The starting design is a 118-residue nanobody modelled against the alkaline shock family protein YloU from Promicromonosporaceae. All structures and binding effects described here are computed rather than measured, and may be mistaken.

Target sequence: MTTPDADAEAPSTVPGTTTIAARALEHLATRLVQDAAHAARRDVSVRLADAGGGMRVSVTVPVVLGAHTTGSIAERGSGLRRSVIEGMRVLAGRSVTTVDVRYSGVRRNDARRVR

Starting design: EVQLLESGGGEVQPGGSLRLSCAASGFTVSDVWMHWYRQAPGKQREWVSTILPKGFIFYAESVKGRFTISRDNAKNTLYLQMSSLRAEDTAVYYCARLSDDDPNAFVWGQGTLVTVKP

Here is the predicted structure of the unmutated complex.
């Protein structure tokens, strides 16, 4: 009645405690920035570097304007830094010592099709 | 003032279920990352699950498939539905968010004890 391999799936696909490759950390950081800044992946650039026992994260991202985005440039920057620090610590077990944010320009995420 | 109050802990048999609640005040739970952590006797506090403002959810491998994080924005409450409980799930469970004043510190609740007894 039960299948012979009902319990066998775990060893081959289980996402356990594994070494997180630099590429995976970069992808995670990129997702964190996309979410925090409301930015498209293609508009986000993230670089990771070691910095004295922690991690330095360098972010280039636009200021996105629209109904879902609020706050001054300073407030947006603080929120983005907090999200990166929190996400890397909680989800990747990595301490982030510095988050440098560079704004590349301004983008509207709710541009209307007028005529 | 940011405050978190966990409830719903108790004693259960192996294979049992419990739902934990974390009532939040001083902020809106859907505006920030919300986490569940747990601490077994003599061990370090360990991460269990996280929910993001947009609803993305992450689980520790040891609880994936057995625990479900959720929130009720109208009640400003975070939940952890635990099922298929095992002895190693015995711990004090805490909800947490990052402090507004110190980006390297969390605000913790007082915790709620879950005991899985044979």
């Amino acid at each position: 009645m039960t299948t012979p391999d009902a319990d066998a799936e775990a060893p081959s696909t289980v996402p356990g405690t594994t070494t997180i490759a630099a590429r995976a950390l970069e992808h995670l950081a990129t997702r964190l920035v996309q979410d925090a800044a409301h930015a498209a992946r293609r508009d986000v650039s993230v670089r990771l570097a070691d910095a004295g026992g922690g991690m330095r994260v360098s972010v280039t991202v636009p200021v996105v304007l629209g109904a879902h985005t609020t706050g001054s440039i300073a407030e947006r920057g603080s929120g983005l830094r907090r999200s990166v620090i929190e996400g890397m610590r909680v989800l990747a077990g990595r301490s982030v010592t510095t988050v440098d944010v560079r704004y590349s320009g301004v983008r509207r995420n709710d541009a209307r099709r007028v005529r | 003032e940011v405050q978190l109050l966990e409830s719903g802990g108790g004693e259960v048999q192996p294979g049992g279920s419990l739902r934990l609640s974390c009532a939040a005040s001083g902020f809106t739970v859907s505006d920030v990352w919300m986490h569940w952590y747990r601490q077994a006797p003599g061990k370090q506090r360990e991460w269990v699950s996280t929910i993001l403002p947009k609803g993305f959810i992450f689980y520790a491998e040891s609880v994936k498939g057995r625990f479900t994080i959720s929130r009720d924005n109208a009640k400003n409450t975070l939940y952890l539905q635990m099922s298929s409980l095992r002895a190693e799930d015995t711990a004090v469970y805490y909800c947490a968010r990052l402090s507004d004043d110190d980006p390297n510190a969390f605000v913790w609740g007082q915790g709620t004890l879950v005991t899985v007894k044979p």

Residues are numbered sequentially along each chain, not by an antibody scheme. The nanobody sits across two helical stretches of the target. In CDR1, W33 rests against target L32, E86, G87 and L91, while H35 hydrogen-bonds to target E86 and touches V90. Framework W47 covers target V90 and L91. In CDR2, K54 forms a salt bridge with target D35, and F58 meets target L91. In CDR3, L98 lies against target R82 and E86, N104 makes a backbone hydrogen bond to target R89, and F106 contacts target R89 and V90.

Each round mutates the best binder so far, called the template, and is judged against it.

## Round 1: K54F+N104Q

K54 in CDR2 pairs with target D35, and the backbone of N104 in CDR3 bonds to target R89. When K54F+N104Q is applied, contact with the target is predicted to weaken sharply. The variant cannot be placed reliably, so its contacts are unknown and neither mutation can be blamed individually. The starting design remains the template.

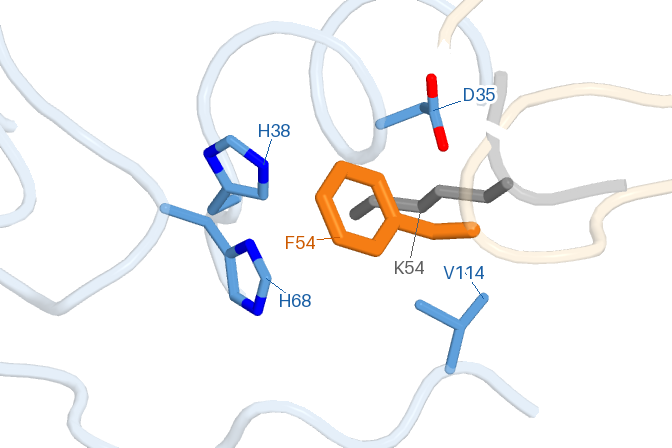
K54F near target D35 and H38, with the old side chain in gray, the new one in orange and target residues in blue. These views use one predicted model apiece and draw its polar contacts as dashes; only those that persist from model to model count as bonds in the text.

## Round 2: P53R+K54L

In CDR2, P53 has no consistent target contact, while K54 holds the salt bridge to target D35. Following P53R+K54L, the modelled complex is more stable, and both mutations enter the template.

The binder repositions. R53 takes over the salt bridge and hydrogen-bonds to the backbone of target D35 and A36. L54 leans on target D35 and H38, and both new residues bond to D35 through their own backbones. Binder W33 also gains a hydrogen bond to D35, and F56 reaches target R31 and Q34. The richer network around this aspartate probably explains the pair's gain.

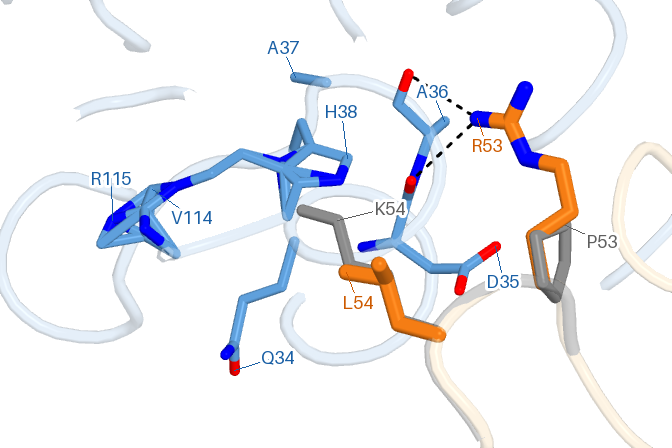
P53R+K54L beside target D35, A36 and H38, with the old binder overlaid on the new pose.

## Round 3: L52G+Y59A

L52 in CDR2 now lies against target L32 and D35, whereas Y59 makes no lasting contact. The predicted result for L52G+Y59A is that binding deteriorates severely. No dependable pose emerges, and the template is kept. Glycine removes a packing side chain and may loosen the loop, although an indirect cost from Y59A cannot be excluded.

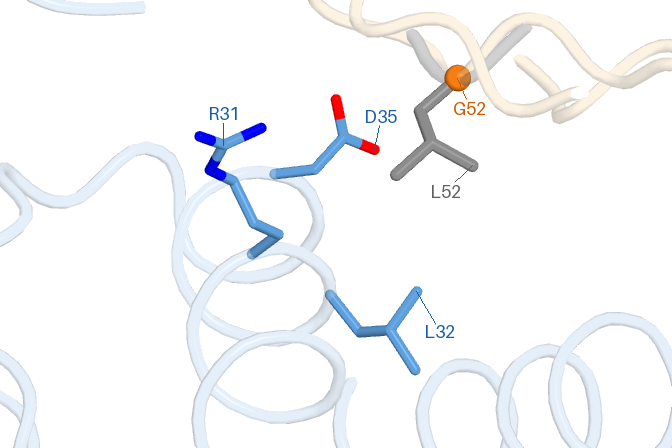
L52G shown with target R31, L32 and D35.

## Round 4: L52A+L98Y

These mutations replace two leucines: L52, against target L32 and D35, and L98 in CDR3, against target E86. Once L52A+L98Y is made, the computed interaction is greatly undermined. The binder's placement is uncertain, and neither mutation is retained. Alanine may leave a gap or tyrosine may crowd the interface, but the two effects cannot be separated.

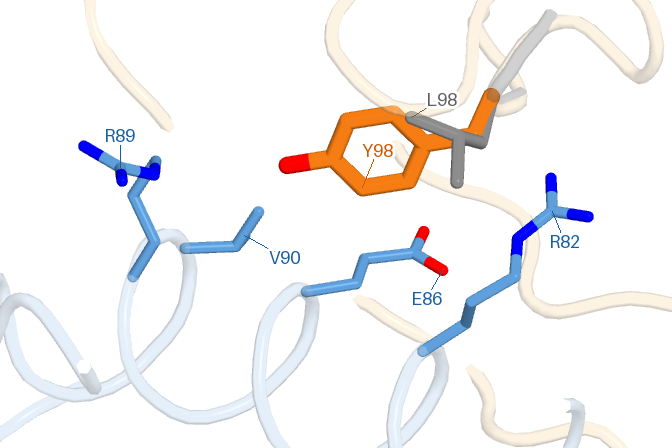
L98Y among target R82, E86, R89 and V90.

## Round 5: F58E

F58 in CDR2 contacts target L28 and L91. When F58E is applied, the hold on the target is expected to weaken, so the template stands. In an altered pose, E58 keeps touching L28 and forms a salt bridge with target R31, but loses L91. The ion pair apparently does not repay the cost of replacing an aromatic ring with a charge beside two leucines.

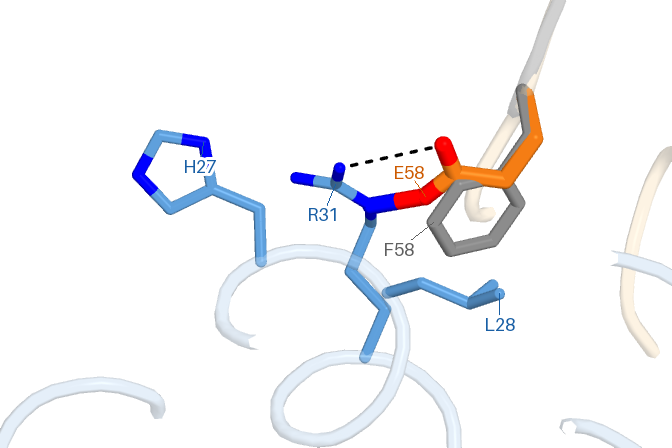
F58E next to target H27, L28 and R31.

## Round 6: L52H

L52, which touches target L32 and D35, is here mutated alone. Following L52H, the complex is predicted to be far less stable, and leucine stays. No credible binding geometry is found. A flat, polar imidazole is probably a poor substitute for a branched aliphatic chain against target L32.

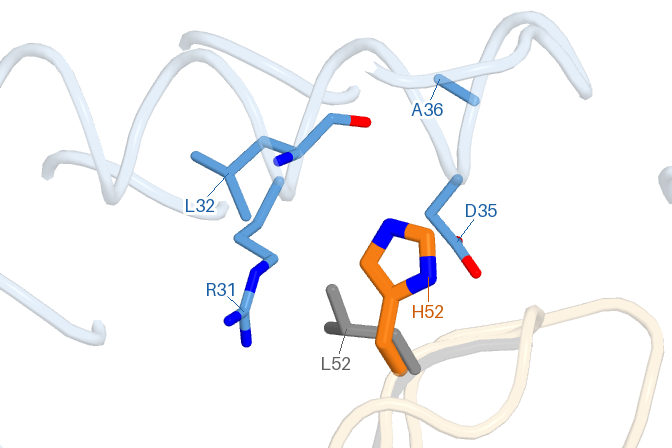
L52H with target R31, L32, D35 and A36.

## Round 7: F58Y

This mutation adds a hydroxyl to the CDR2 ring that covers target L28 and L91. For F58Y, the prediction is that binding improves, and Y58 joins the template. Tyrosine touches the same two leucines, so the contacts do not explain the gain. Unlike glutamate, it does preserve an aromatic face for this hydrophobic patch.

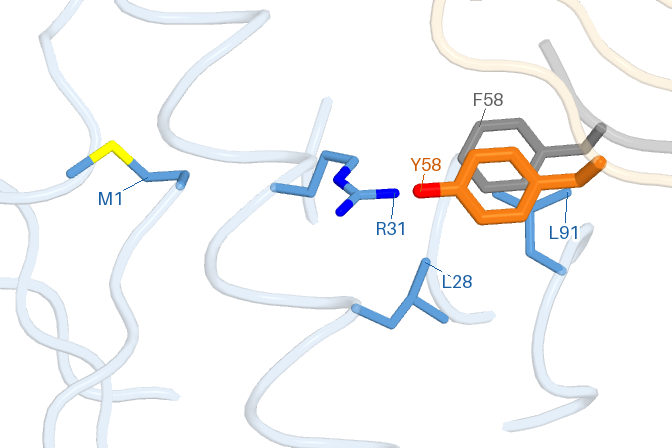
F58Y alongside target L28, R31 and L91.

## Round 8: T50R+P103L

T50 in CDR2 touches target L91, and P103 in CDR3 touches target R82. Once T50R+P103L is made, the predicted interaction is heavily undermined, and the pair is dropped. The variant has no well-defined pose. A long, charged arginine may fit badly beside L91, and losing proline may reshape CDR3, but neither mutation is tested alone.

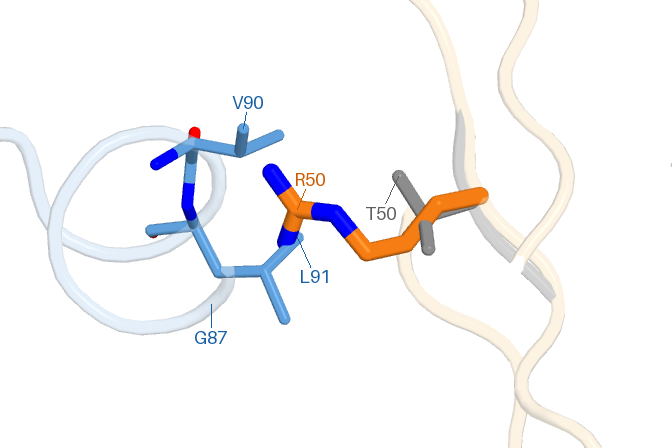
T50R near target G87, V90 and L91.

## Round 9: W33F

W33 in CDR1 spans target L32, S83, E86 and G87 and hydrogen-bonds to target D35. When W33F is applied, contact with the target is expected to strengthen, and F33 is carried forward.

Phenylalanine keeps L32, S83 and E86 but gives up G87 and the hydrogen bond. Binder R53 also loses its bond to the backbone of target D35, and P103 leaves target R82. These losses do not account for an improvement; possibly the smaller ring sits more comfortably between the helices.

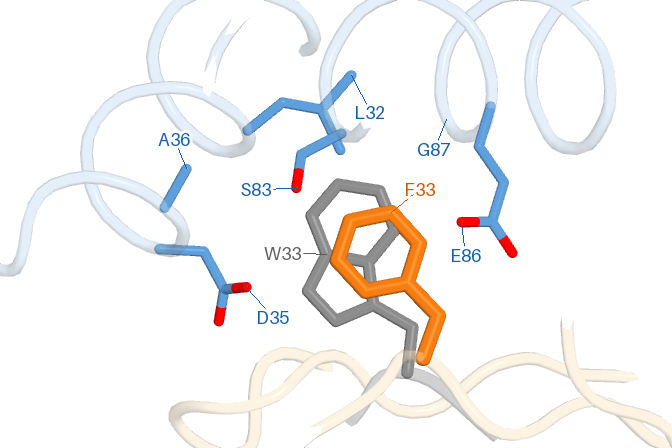
W33F amid target L32, D35, S83, E86 and G87.

## Round 10: F56L

F56 in CDR2 lies along target R31 and D35. Following F56L, the modelled complex is about equally stable, and the template keeps F56. The binder moves, with L56 contacting only R31. Hydrophobic cover for the aliphatic part of that arginine may be most of what this position supplies.

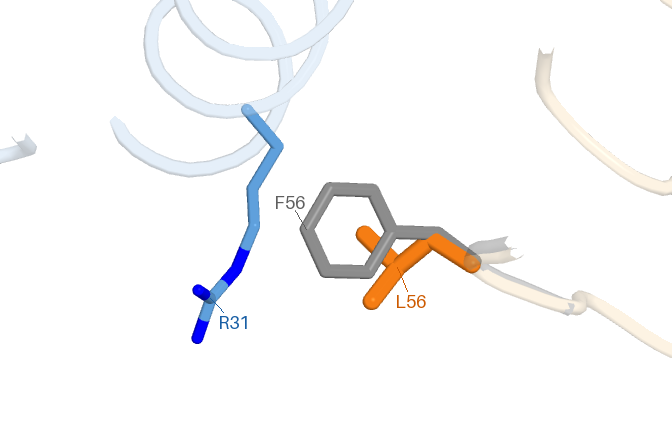
F56L beside target R31.

## Round 11: L54K

L54 in CDR2 touches target D35 and H38 and bonds to D35 through its backbone. With L54K, which restores the original lysine, predicted binding holds roughly steady, and L54 remains. K54 keeps those contacts and adds a hydrogen bond to H38 without evident benefit. The backbone bond may matter more than the choice between these side chains, which hints that the gain in round 2 owes more to P53R.

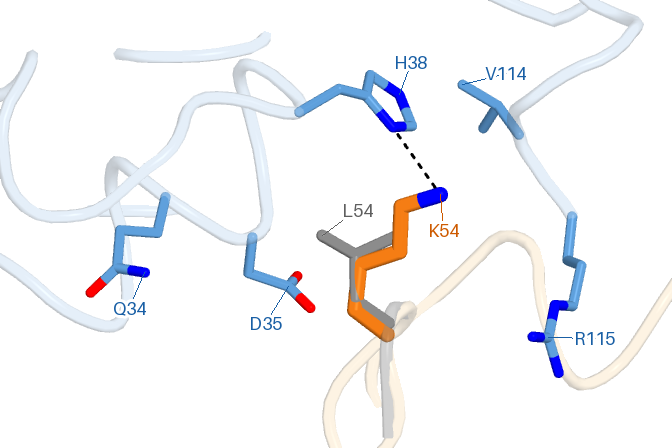
L54K near target Q34, D35 and H38.

## Round 12: F33L

F33 in CDR1 contacts target L32, S83 and E86. Once F33L is made, the computed interaction is preserved at about the template's level, and the mutation is not adopted. L33 touches only E86, while binder R53 gains packing against target D35, perhaps in compensation. An aromatic ring appears dispensable if the side chain stays hydrophobic.

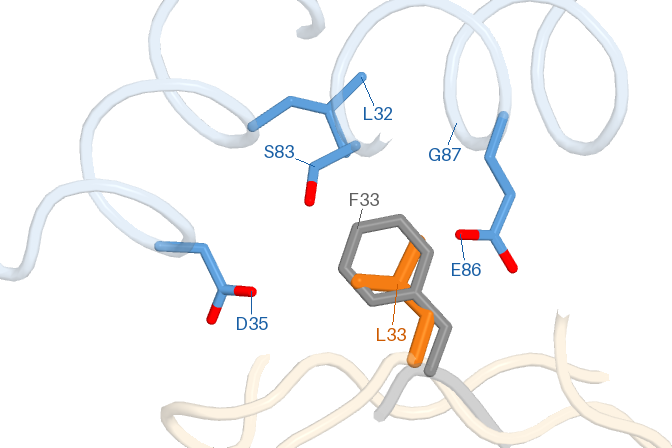
F33L with target L32, D35, S83 and E86.

## Round 13: F33W+F56I

F33 meets target L32, S83 and E86, and F56 meets target R31 and D35. When F33W+F56I is applied, binding is predicted to weaken, leaving the template unchanged. In a shifted pose, W33 adds contact with target G87 and D35, including a hydrogen bond to the latter, while I56 only grazes R31. Round 9 suggests that tryptophan carries some of the cost, and the poor reach of β-branched isoleucine may add to it.

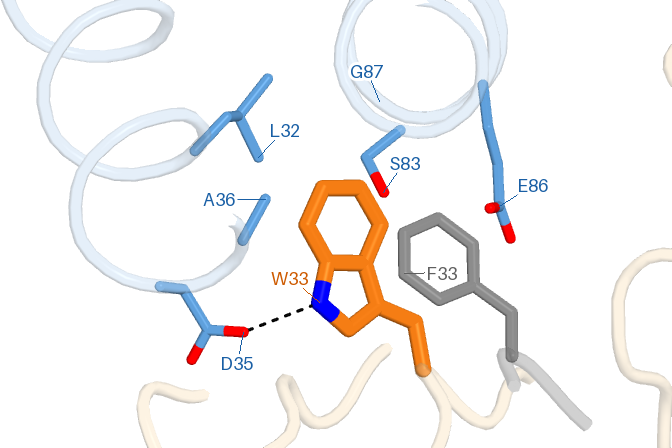
F33W among target L32, D35, S83, E86 and G87.

## Round 14: L52V

This mutation shortens the CDR2 side chain lying against target L32 and D35. Following L52V, the predicted complex is less stable, so L52 is retained. The binder resettles with V52 touching D35 but not L32. Hydrophobic character alone seems insufficient without the length to reach the target leucine.

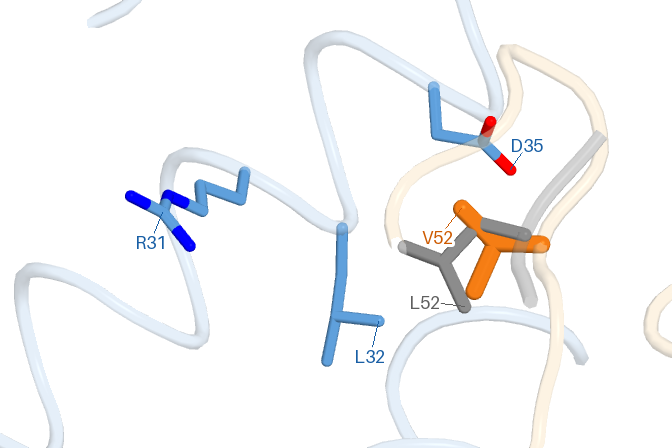
L52V next to target R31, L32 and D35.

## Round 15: F33R

A charged side chain replaces the CDR1 ring that rests on target L32, S83 and E86. The computed result for F33R is that binding deteriorates greatly, and F33 stays.

R33 nevertheless forms salt bridges with target D35 and E86, hydrogen-bonds to the backbone of L32 and S83, and makes further contact with S83. Binder R53 and P103 also gain contacts with target D35 and R82, respectively. The contacts alone do not explain the loss. Burying a charge beside L32 plausibly costs more in desolvation than the new bonds return.

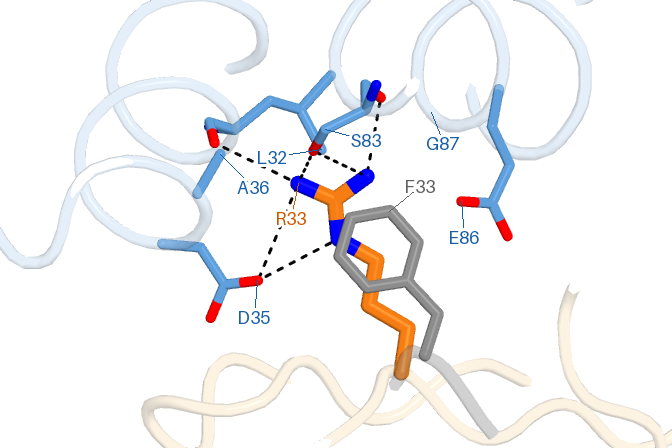
F33R amid target L32, D35, S83 and E86.

## Round 16: L52Y

An aromatic ring replaces the CDR2 leucine that contacts target L32 and D35. Once L52Y is made, the modelled interaction is severely undermined, and the template is kept.

Y52 touches D35 and hydrogen-bonds to target S83 but loses L32. As the binder shifts, R53 bonds to target H38 and F56 reaches target L32 and L91. However, R53 and L54 both lose their backbone bonds to D35, and L54 no longer rests against it. The bulky ring probably pushes CDR2 off this anchor.

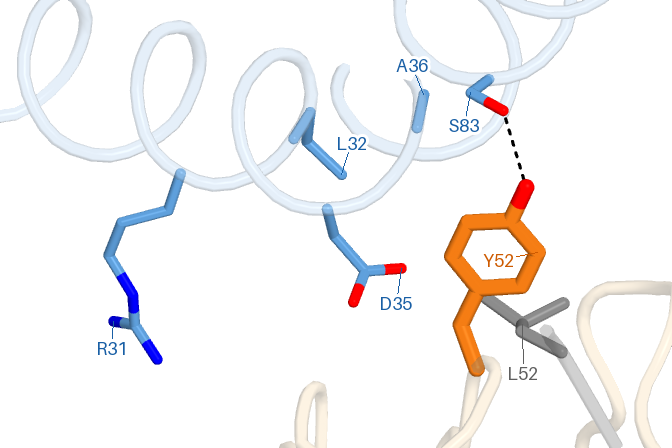
L52Y shown with target L32, D35 and S83.

## The resulting design

The best design overall is the template from round 9, carrying W33F+P53R+K54L+F58Y. It is predicted to bind far better than the starting design, and its interface is modelled with confidence.

Final design: EVQLLESGGGEVQPGGSLRLSCAASGFTVSDVFMHWYRQAPGKQREWVSTILRLGFIYYAESVKGRFTISRDNAKNTLYLQMSSLRAEDTAVYYCARLSDDDPNAFVWGQGTLVTVKP

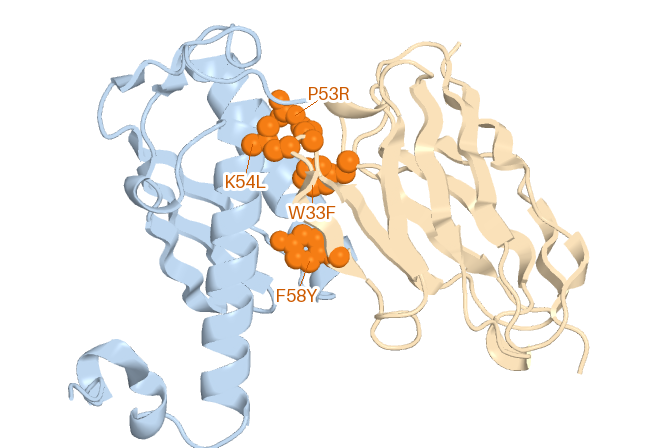
The whole final complex, with the target in pale blue, the binder in pale orange and side chains that differ from the start as orange spheres.

## What the target wants from a binder

The predictions favor hydrophobic cover for target L28, L32, V90 and L91, together with hydrogen bonds to target D35 and E86. CDR2 carries much of this interface. Binder position 52 prefers leucine, which reaches L32 while letting the backbones of R53 and L54 bond to D35. Position 54 accepts leucine or lysine, position 56 accepts phenylalanine or leucine against target R31, and position 58 favors an aromatic ring, with tyrosine ahead of phenylalanine. In CDR1, position 33 favors a medium-sized hydrophobe, phenylalanine or leucine, over tryptophan.

The remaining interface places binder H35 against target E86 and V90, W47, T50 and F106 on the target's V90 and L91 patch, and L98 against target R82 and E86. None of these binder residues is varied alone, so their preferences remain open.

The predictions argue against shorter, bulkier or polar side chains at binder position 52, arginine at 33 and glutamate at 58. At these positions, new salt bridges or hydrogen bonds do not appear to make up for the loss of well-fitted hydrophobic packing.